Side-chain replacements in a minibinder against a Lachnospiraceae AMP-dependent synthetase/ligase

An arginine stood out among the many leucines and isoleucines at this site on the target, an AMP-dependent synthetase/ligase domain-containing protein from Lachnospiraceae. All structures and effects described here were computed, with each design judged at its predicted interface, and none was measured.

Target sequence, possibly a single domain: MVRKKIGVVMETIQEKIEKSFKENSPRIAIKKGEKNTTYSELYNEVKILSFNISNVWPEQRKYLLVWCDEIENTIKALLACLLSNNIAIPISKDYTEERIQHLQETYTIDGILVDRDKKMVLKILDF

Starting binder, 63 residues: PPEWDDDDAQLEAFAEWLEKAQQKNKSPEELEKMFEEMAKKYKFPKREYDIYRILLYIIYGLN

Predicted complex (target, then binder):
């Protein structure tokens, strides 16, 4: 009890993620075919997405579906949810819009992160 | 929410794995072994396996 109050040294997942990005900045984080994405490049995109998520839901702890075709976008979305203190629910890229609508109408789902336009640009849609 | 349990077993398994991995100072080799055992136990499809492995490696700086 006293030890917890005096030496709160448990690293949060957010702190661990931030440390990893800082320590590995020039290294390759995602290797897909001929494309390599460094920790630095990924971090920049993840932080922007995390900031945008927090602007939509400043109260945090929101349930967000992650429905992405591109694996890199799934990774970005999951990391951004972690950094913004929200709950990511990754679903199969093969889900239909009807199934998603059913989930939205049946359960508490606050939004969705998607990349399903032709450009595969990751978007935030609040419900 | 109850609607996630049957279709999201891999997510629940990864969340459980992450919690266990944080309990002690495990080596990168131990973490990778634990992840592989979990992925095999829950029969991760290739896409989900790739996603969670990449995520694990980024969080722990293993790549």
């Amino acid at each position: 009890m006293v030890r917890k109050k005096i030496g709160v040294v448990m690293e949060t997942i957010q702190e661990k993620i931030e440390k990893s990005f800082k320590e590995n900045s020039p290294r390759i984080a995602i290797k897909k075919g001929e494309k390599n994405t460094t920790y630095s490049e990924l971090y920049n995109e993840v932080k922007i997405l995390s900031f945008n998520i927090s602007n939509v839901w400043p109260e945090q702890r929101k349930y967000l579906l992650v429905w992405c075709d591109e694996i890199e976008n799934t990774i970005k979305a999951l990391l951004a949810c972690l950094l913004s203190n929200n709950i990511a629910i990754p679903i199969s890229k093969d889900y239909t819009e009807e199934r998603i609508q059913h989930l939205q109408e049946t359960y508490t789902i606050d939004g969705i992160l998607v990349d399903r336009d032709k450009k595969m640009v990751l978007k935030i849609l609040d419900f | 929410p109850p609607e996630w349990d049957d279709d999201d077993a891999q997510l629940e398994a990864f969340a459980e794995w992450l919690e266990k991995a944080q309990q002690k100072n495990k080596s990168p080799e131990e973490l990778e072994k634990m992840f592989e055992e979990m992925a095999k136990k829950y029969k991760f499809p290739k896409r989900e396996y790739d996603i969670y492995r990449i995520l694990l490696y980024i969080i722990y700086g293993l790549n």

The arginine was target R99, which faced the binder's first helix. Each round was compared with the parent sequence, meaning the best design up to that point.

Round 1. L55K replaced a leucine on the binder's third helix that rested against target L78 and L79. Computed binding went down sharply, and the variant could not be placed reliably on the target. Burying a charge between leucines was probably too costly.

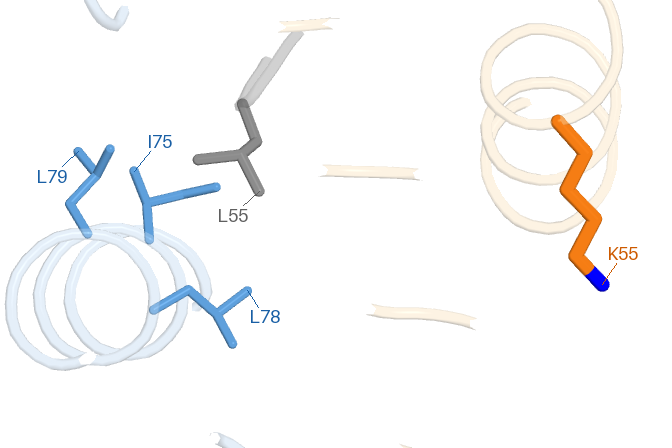
L55K laid onto the parent's pose near target I75, L78 and L79, with the old side chain gray, the new one orange and target residues blue. In every panel, a dashed line is a polar contact in that particular model; the description keeps to bonds found in a majority of the models.

Round 2. L55V shortened the same leucine facing target L78 and L79. Computed binding held roughly level. The binder shifted, bringing V55 against target I75 and L78 and binder Y52 against L78. A smaller hydrophobic group apparently sufficed.

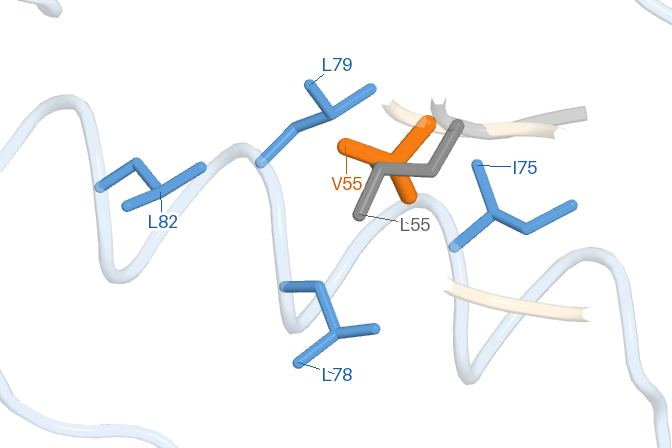
L55V beside target I75, L78, L79 and L82.

Round 3. D7T removed the first-helix aspartate that formed a salt bridge with target R99. The predicted effect was neutral. T7 only grazed target P90, suggesting that this particular ion pair contributed little.

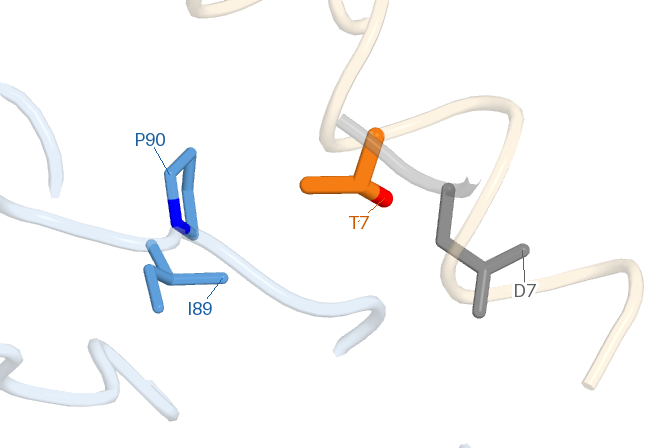
D7T near target I89 and P90, with the old binder laid onto the new pose.

Round 4. L55N put an amide where leucine had met target L78 and L79. The variant underperformed in silico and had no dependable binding position. Asparagine is close to leucine in size, so the likely problem was a polar group with no hydrogen-bond partners.

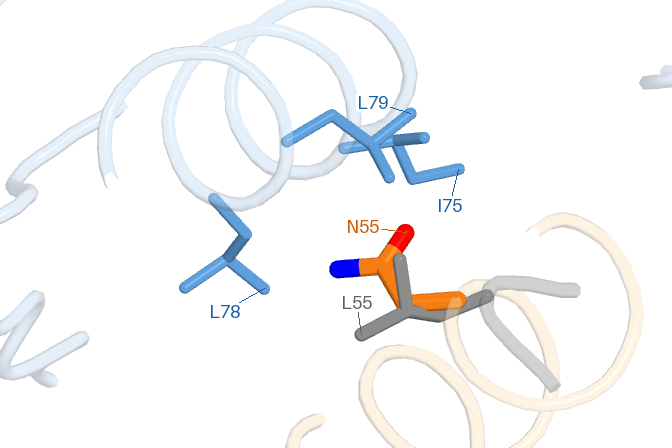
L55N beside target I75, L78 and L79.

Round 5. E3A+D7P replaced a glutamate that brushed target Y107 and the aspartate paired with target R99. Computed binding hardly moved. A3 made no lasting contact, while P7 leaned on target I89. Proline usually disrupts a helix, but may have been tolerated this near its start.

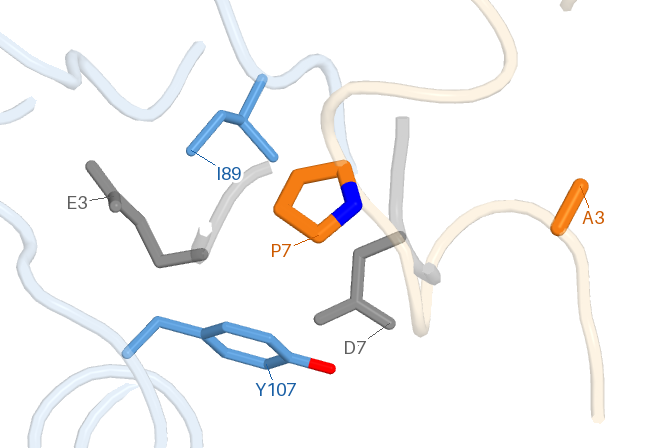
E3A+D7P near target I89 and Y107, with the old binder laid onto the new pose.

Round 6. W4N removed a first-helix tryptophan lying against target L65, I89 and L103. The variant performed like the parent sequence in silico. N4 merely skimmed target R99, and the contacts did not explain why losing so much packing cost so little.

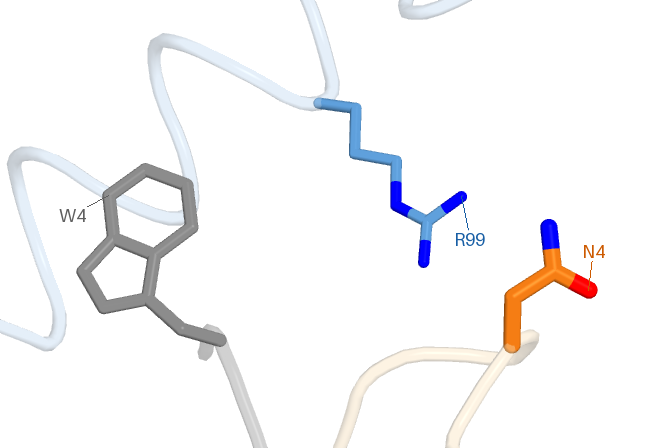
W4N near target R99, with the old binder laid onto the new pose.

Round 7. L55T brought threonine to the leucine's place against target L78 and L79. The predicted effect was negligible. T55 kept both neighbours, and binder I59 also reached L79. Threonine has valine's branched shape and a methyl group, which may explain why it was tolerated where asparagine was not.

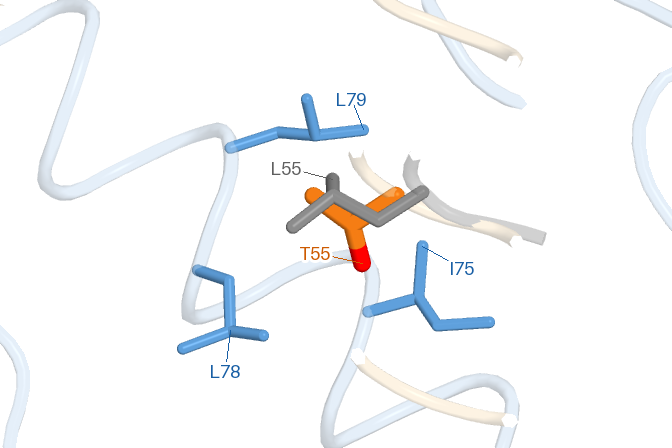
L55T beside target I75, L78 and L79.

Round 8. L55Y swapped the leucine on target L78 and L79 for an aromatic ring. This was expected to hurt. Y55 met target L78 and L82, but binder I58 left target A29, and binder N63 lost its hydrogen bonds to target R27 and Y39. The bulk may have displaced the binder's C-terminal end.

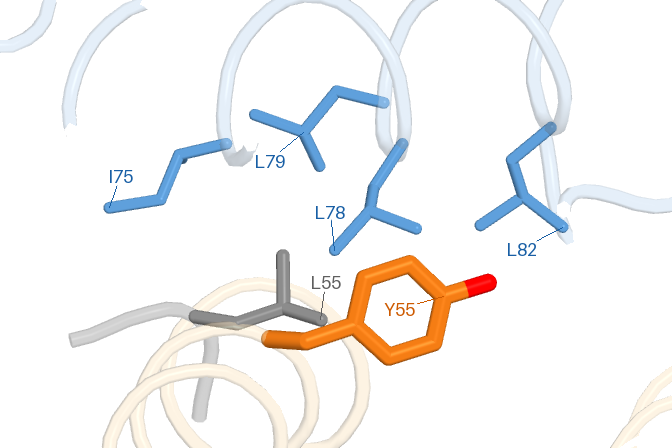
L55Y beside target I75, L78, L79 and L82.

Round 9. I51W enlarged a third-helix residue touching target I71 and T74. Computed binding stayed about the same. W51 added target P90 and I91, but the binder moved and its R47 lost hydrogen bonds to the backbone of target C68 and D69. The gains and losses plausibly cancelled.

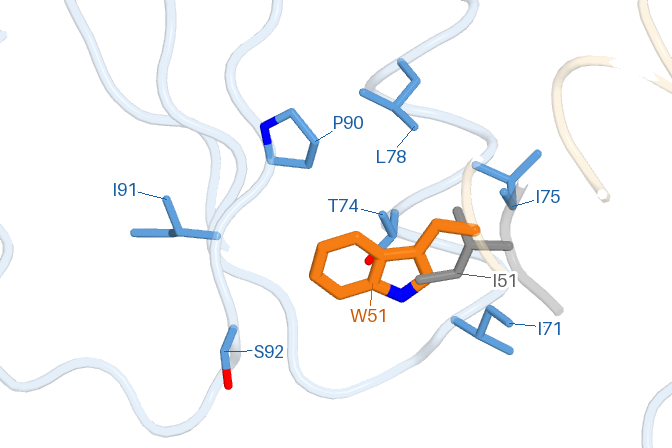
I51W among target I71, T74, P90 and I91.

Round 10. D7N+I59T replaced the aspartate paired with target R99 and a third-helix isoleucine against target I13, K16 and I17. The predicted effect was negative. N7 grazed target P90 and I91, while T59 kept K16 and I17 but lost I13. Since position 7 had tolerated other residues, reduced hydrophobic packing at 59 was the likelier cause, though it was not isolated.

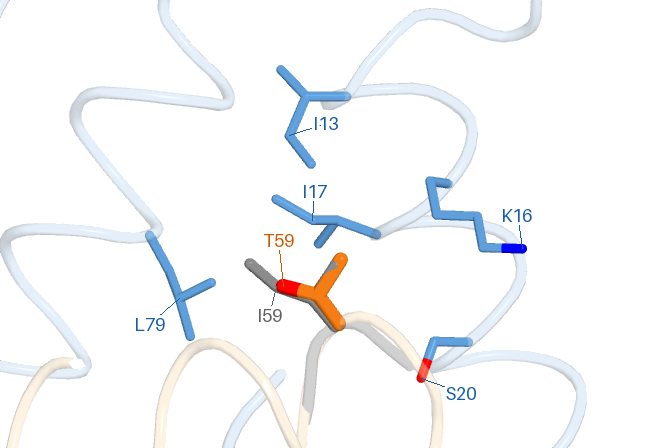
I59T beside target I13, K16 and I17.

Round 11. P2S replaced a proline near the binder's N-terminus that had no stable target contact. The variant outperformed in silico and became the parent sequence. S2 made no stable contact either, but binder W4 now lay against target E98 and R99, with a backbone hydrogen bond to R99. Serine may have acted indirectly, letting the start of the helix settle differently.

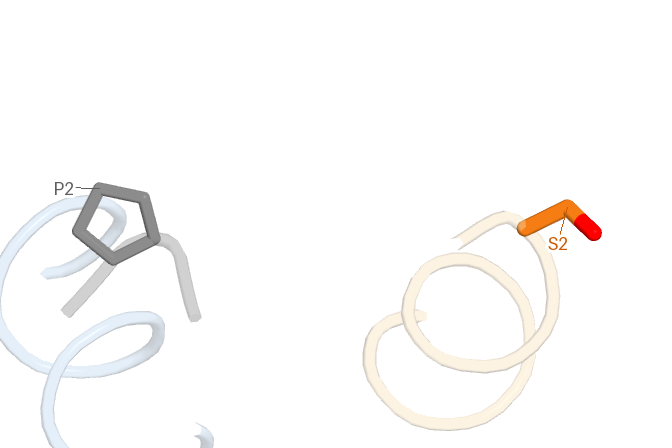
P2S with the old binder laid onto the new pose and no target residue close enough to draw.

Round 12. D7L+I59R replaced an aspartate now only brushing target Y95 and R99, and the isoleucine against target I13 and I17. Computed binding fell steeply, and no reliable placement emerged. Arginine among hydrophobic residues, close to the positive target K16, was the natural suspect, although D7L could have contributed.

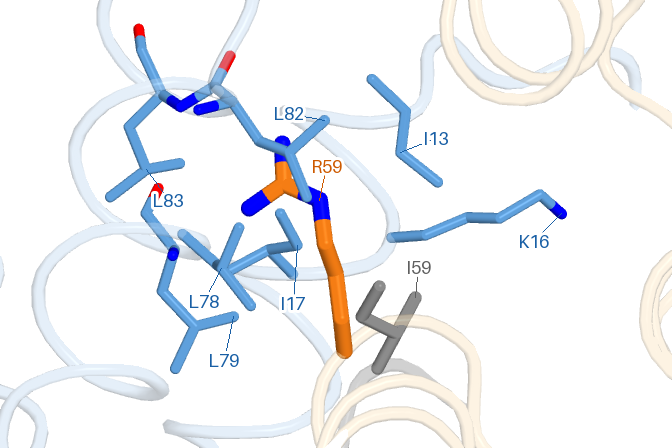
I59R laid onto the parent's pose near target I13, K16, I17 and L79.

Round 13. D8S removed a first-helix aspartate that, in this parent, formed a salt bridge with target R99, hydrogen-bonded to H102 and touched Y107. It was expected to hurt. S8 held none of these contacts, and a new salt bridge from binder E3 to R99 did not compensate. A carboxylate placed to serve both R99 and H102 seemed to matter more than charge alone.

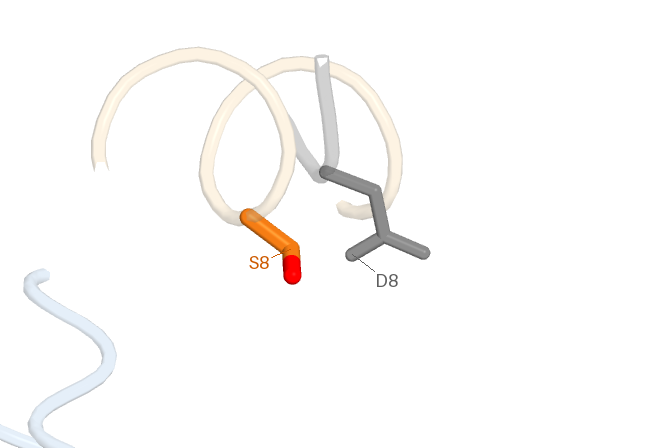
D8S with the old binder laid onto the new pose and no target residue close enough to draw.

Round 14. R47Y replaced a third-helix arginine hydrogen-bonded to the backbone of target D69. Computed binding went up, and the replacement was carried forward. Y47 rested on target I91 and S92 and hydrogen-bonded to the I91 backbone, while binder L55 gained target L82. Tyrosine probably suited this loop by combining a packing surface with a hydroxyl, and it also removed a positive charge from the vicinity of target K93.

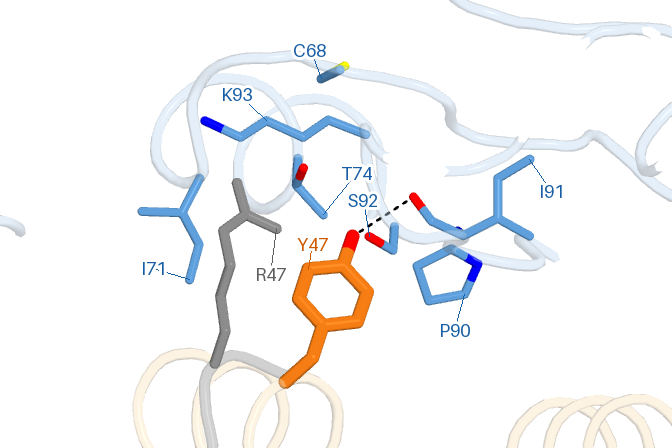
R47Y near target I91, S92 and K93.

Round 15. W4N+K24P replaced the tryptophan, now against target E98, R99 and H102, and a loop lysine touching target T12. The predicted effect was strongly negative. Neither new residue kept a stable contact, and binder E19 left target I87. W4N had been neutral in the starting design, so either the tryptophan mattered more in its new position, proline distorted the loop, or both.

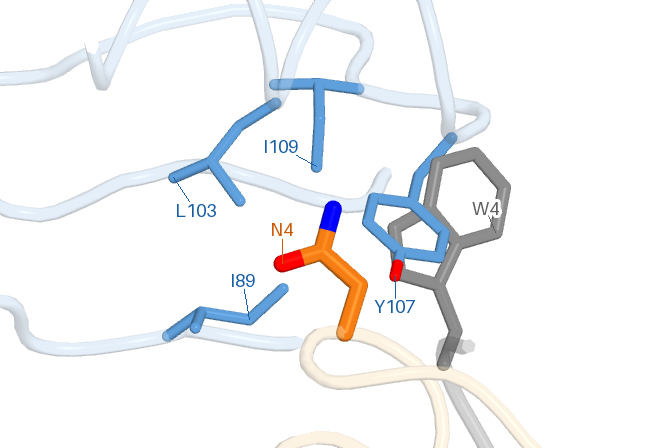
W4N near target I89, L103 and Y107, with the old binder laid onto the new pose.

Round 16. D5E+L18Q changed two first-helix residues, an aspartate with no stable contact and a leucine by now against target A88. The pair outperformed in silico and became the parent sequence. E5 still made no stable contact, whereas Q18 lay along target I87 and hydrogen-bonded to the A88 backbone. Binder Q22 gained target N85, though Y47 let go of I91. An amide can satisfy exposed strand backbone as leucine cannot, a plausible explanation, but neither replacement was tested alone.

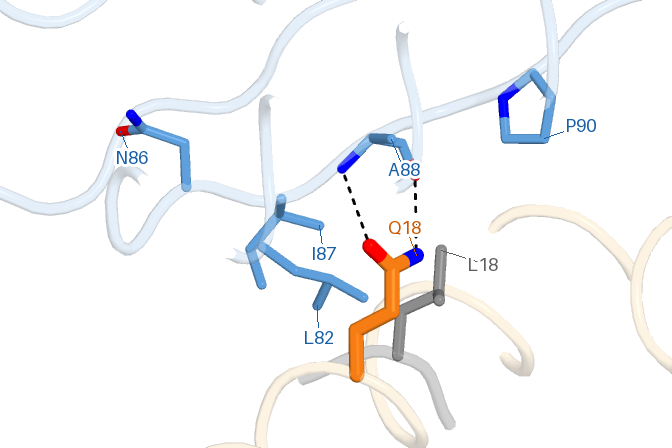
L18Q beside target N86, I87 and A88.

Round 17. E19K+I58T replaced a first-helix glutamate that hydrogen-bonded to target Y63 and touched I87, and a third-helix isoleucine against target F21 and L79. Computed binding went down. K19 kept I87 but lost Y63 and sat against target R61, a like charge. T58 retained a backbone hydrogen bond to target S20 but lost the hydrophobic packing. Either change could have been responsible.

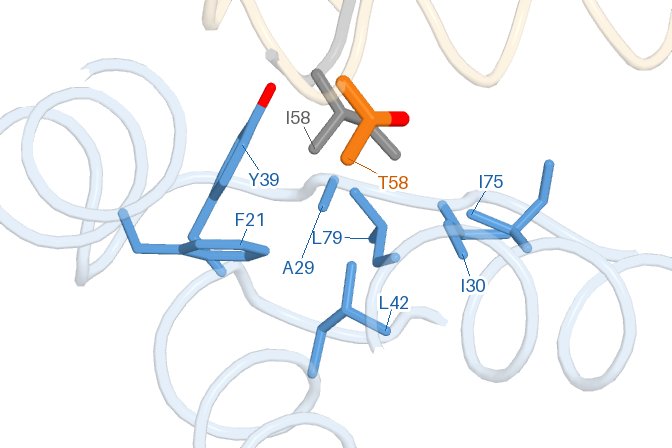
I58T near target F21, A29, I30 and L79.

The best design came from round 16 and carried P2S+D5E+L18Q+R47Y. It outperformed the start by a wide margin in silico, with a confidently predicted interface.

Final binder: PSEWEDDDAQLEAFAEWQEKAQQKNKSPEELEKMFEEMAKKYKFPKYEYDIYRILLYIIYGLN

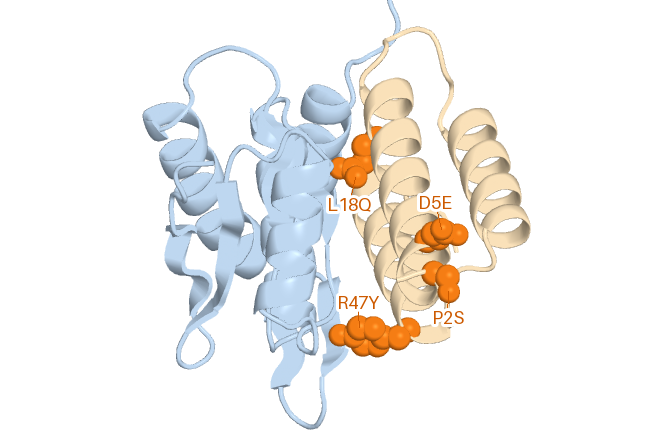
The final complex, with the target pale blue, the binder pale orange and side chains differing from the start shown as orange spheres.

The predictions favored a hydrophobic face on the binder's third helix, with I54, L55, I58 and I59 covering target I13, I17, F21, I75, L78, L79 and L82. Position 55 accepted leucine, valine or threonine, but lysine, asparagine and tyrosine were expected to hurt. Positions 58 and 59 looked best left as isoleucine, although polar residues there were tried only in pairs of replacements. Tyrosine was preferred to arginine at 47, even though its new contacts did not persist.

On the binder's first helix, the predictions favored serine over proline at 2 and an aspartate at 8 for target R99 and H102. With less certainty, they supported W4 beside those same residues, Q18 at the backbone of target A88 and E19 at target Y63, while L11 supplied packing against target I89, I91 and L103. Position 7 appeared permissive. The main things to avoid were charge or excess bulk at the target's leucine patch and the loss of the carboxylate at binder position 8.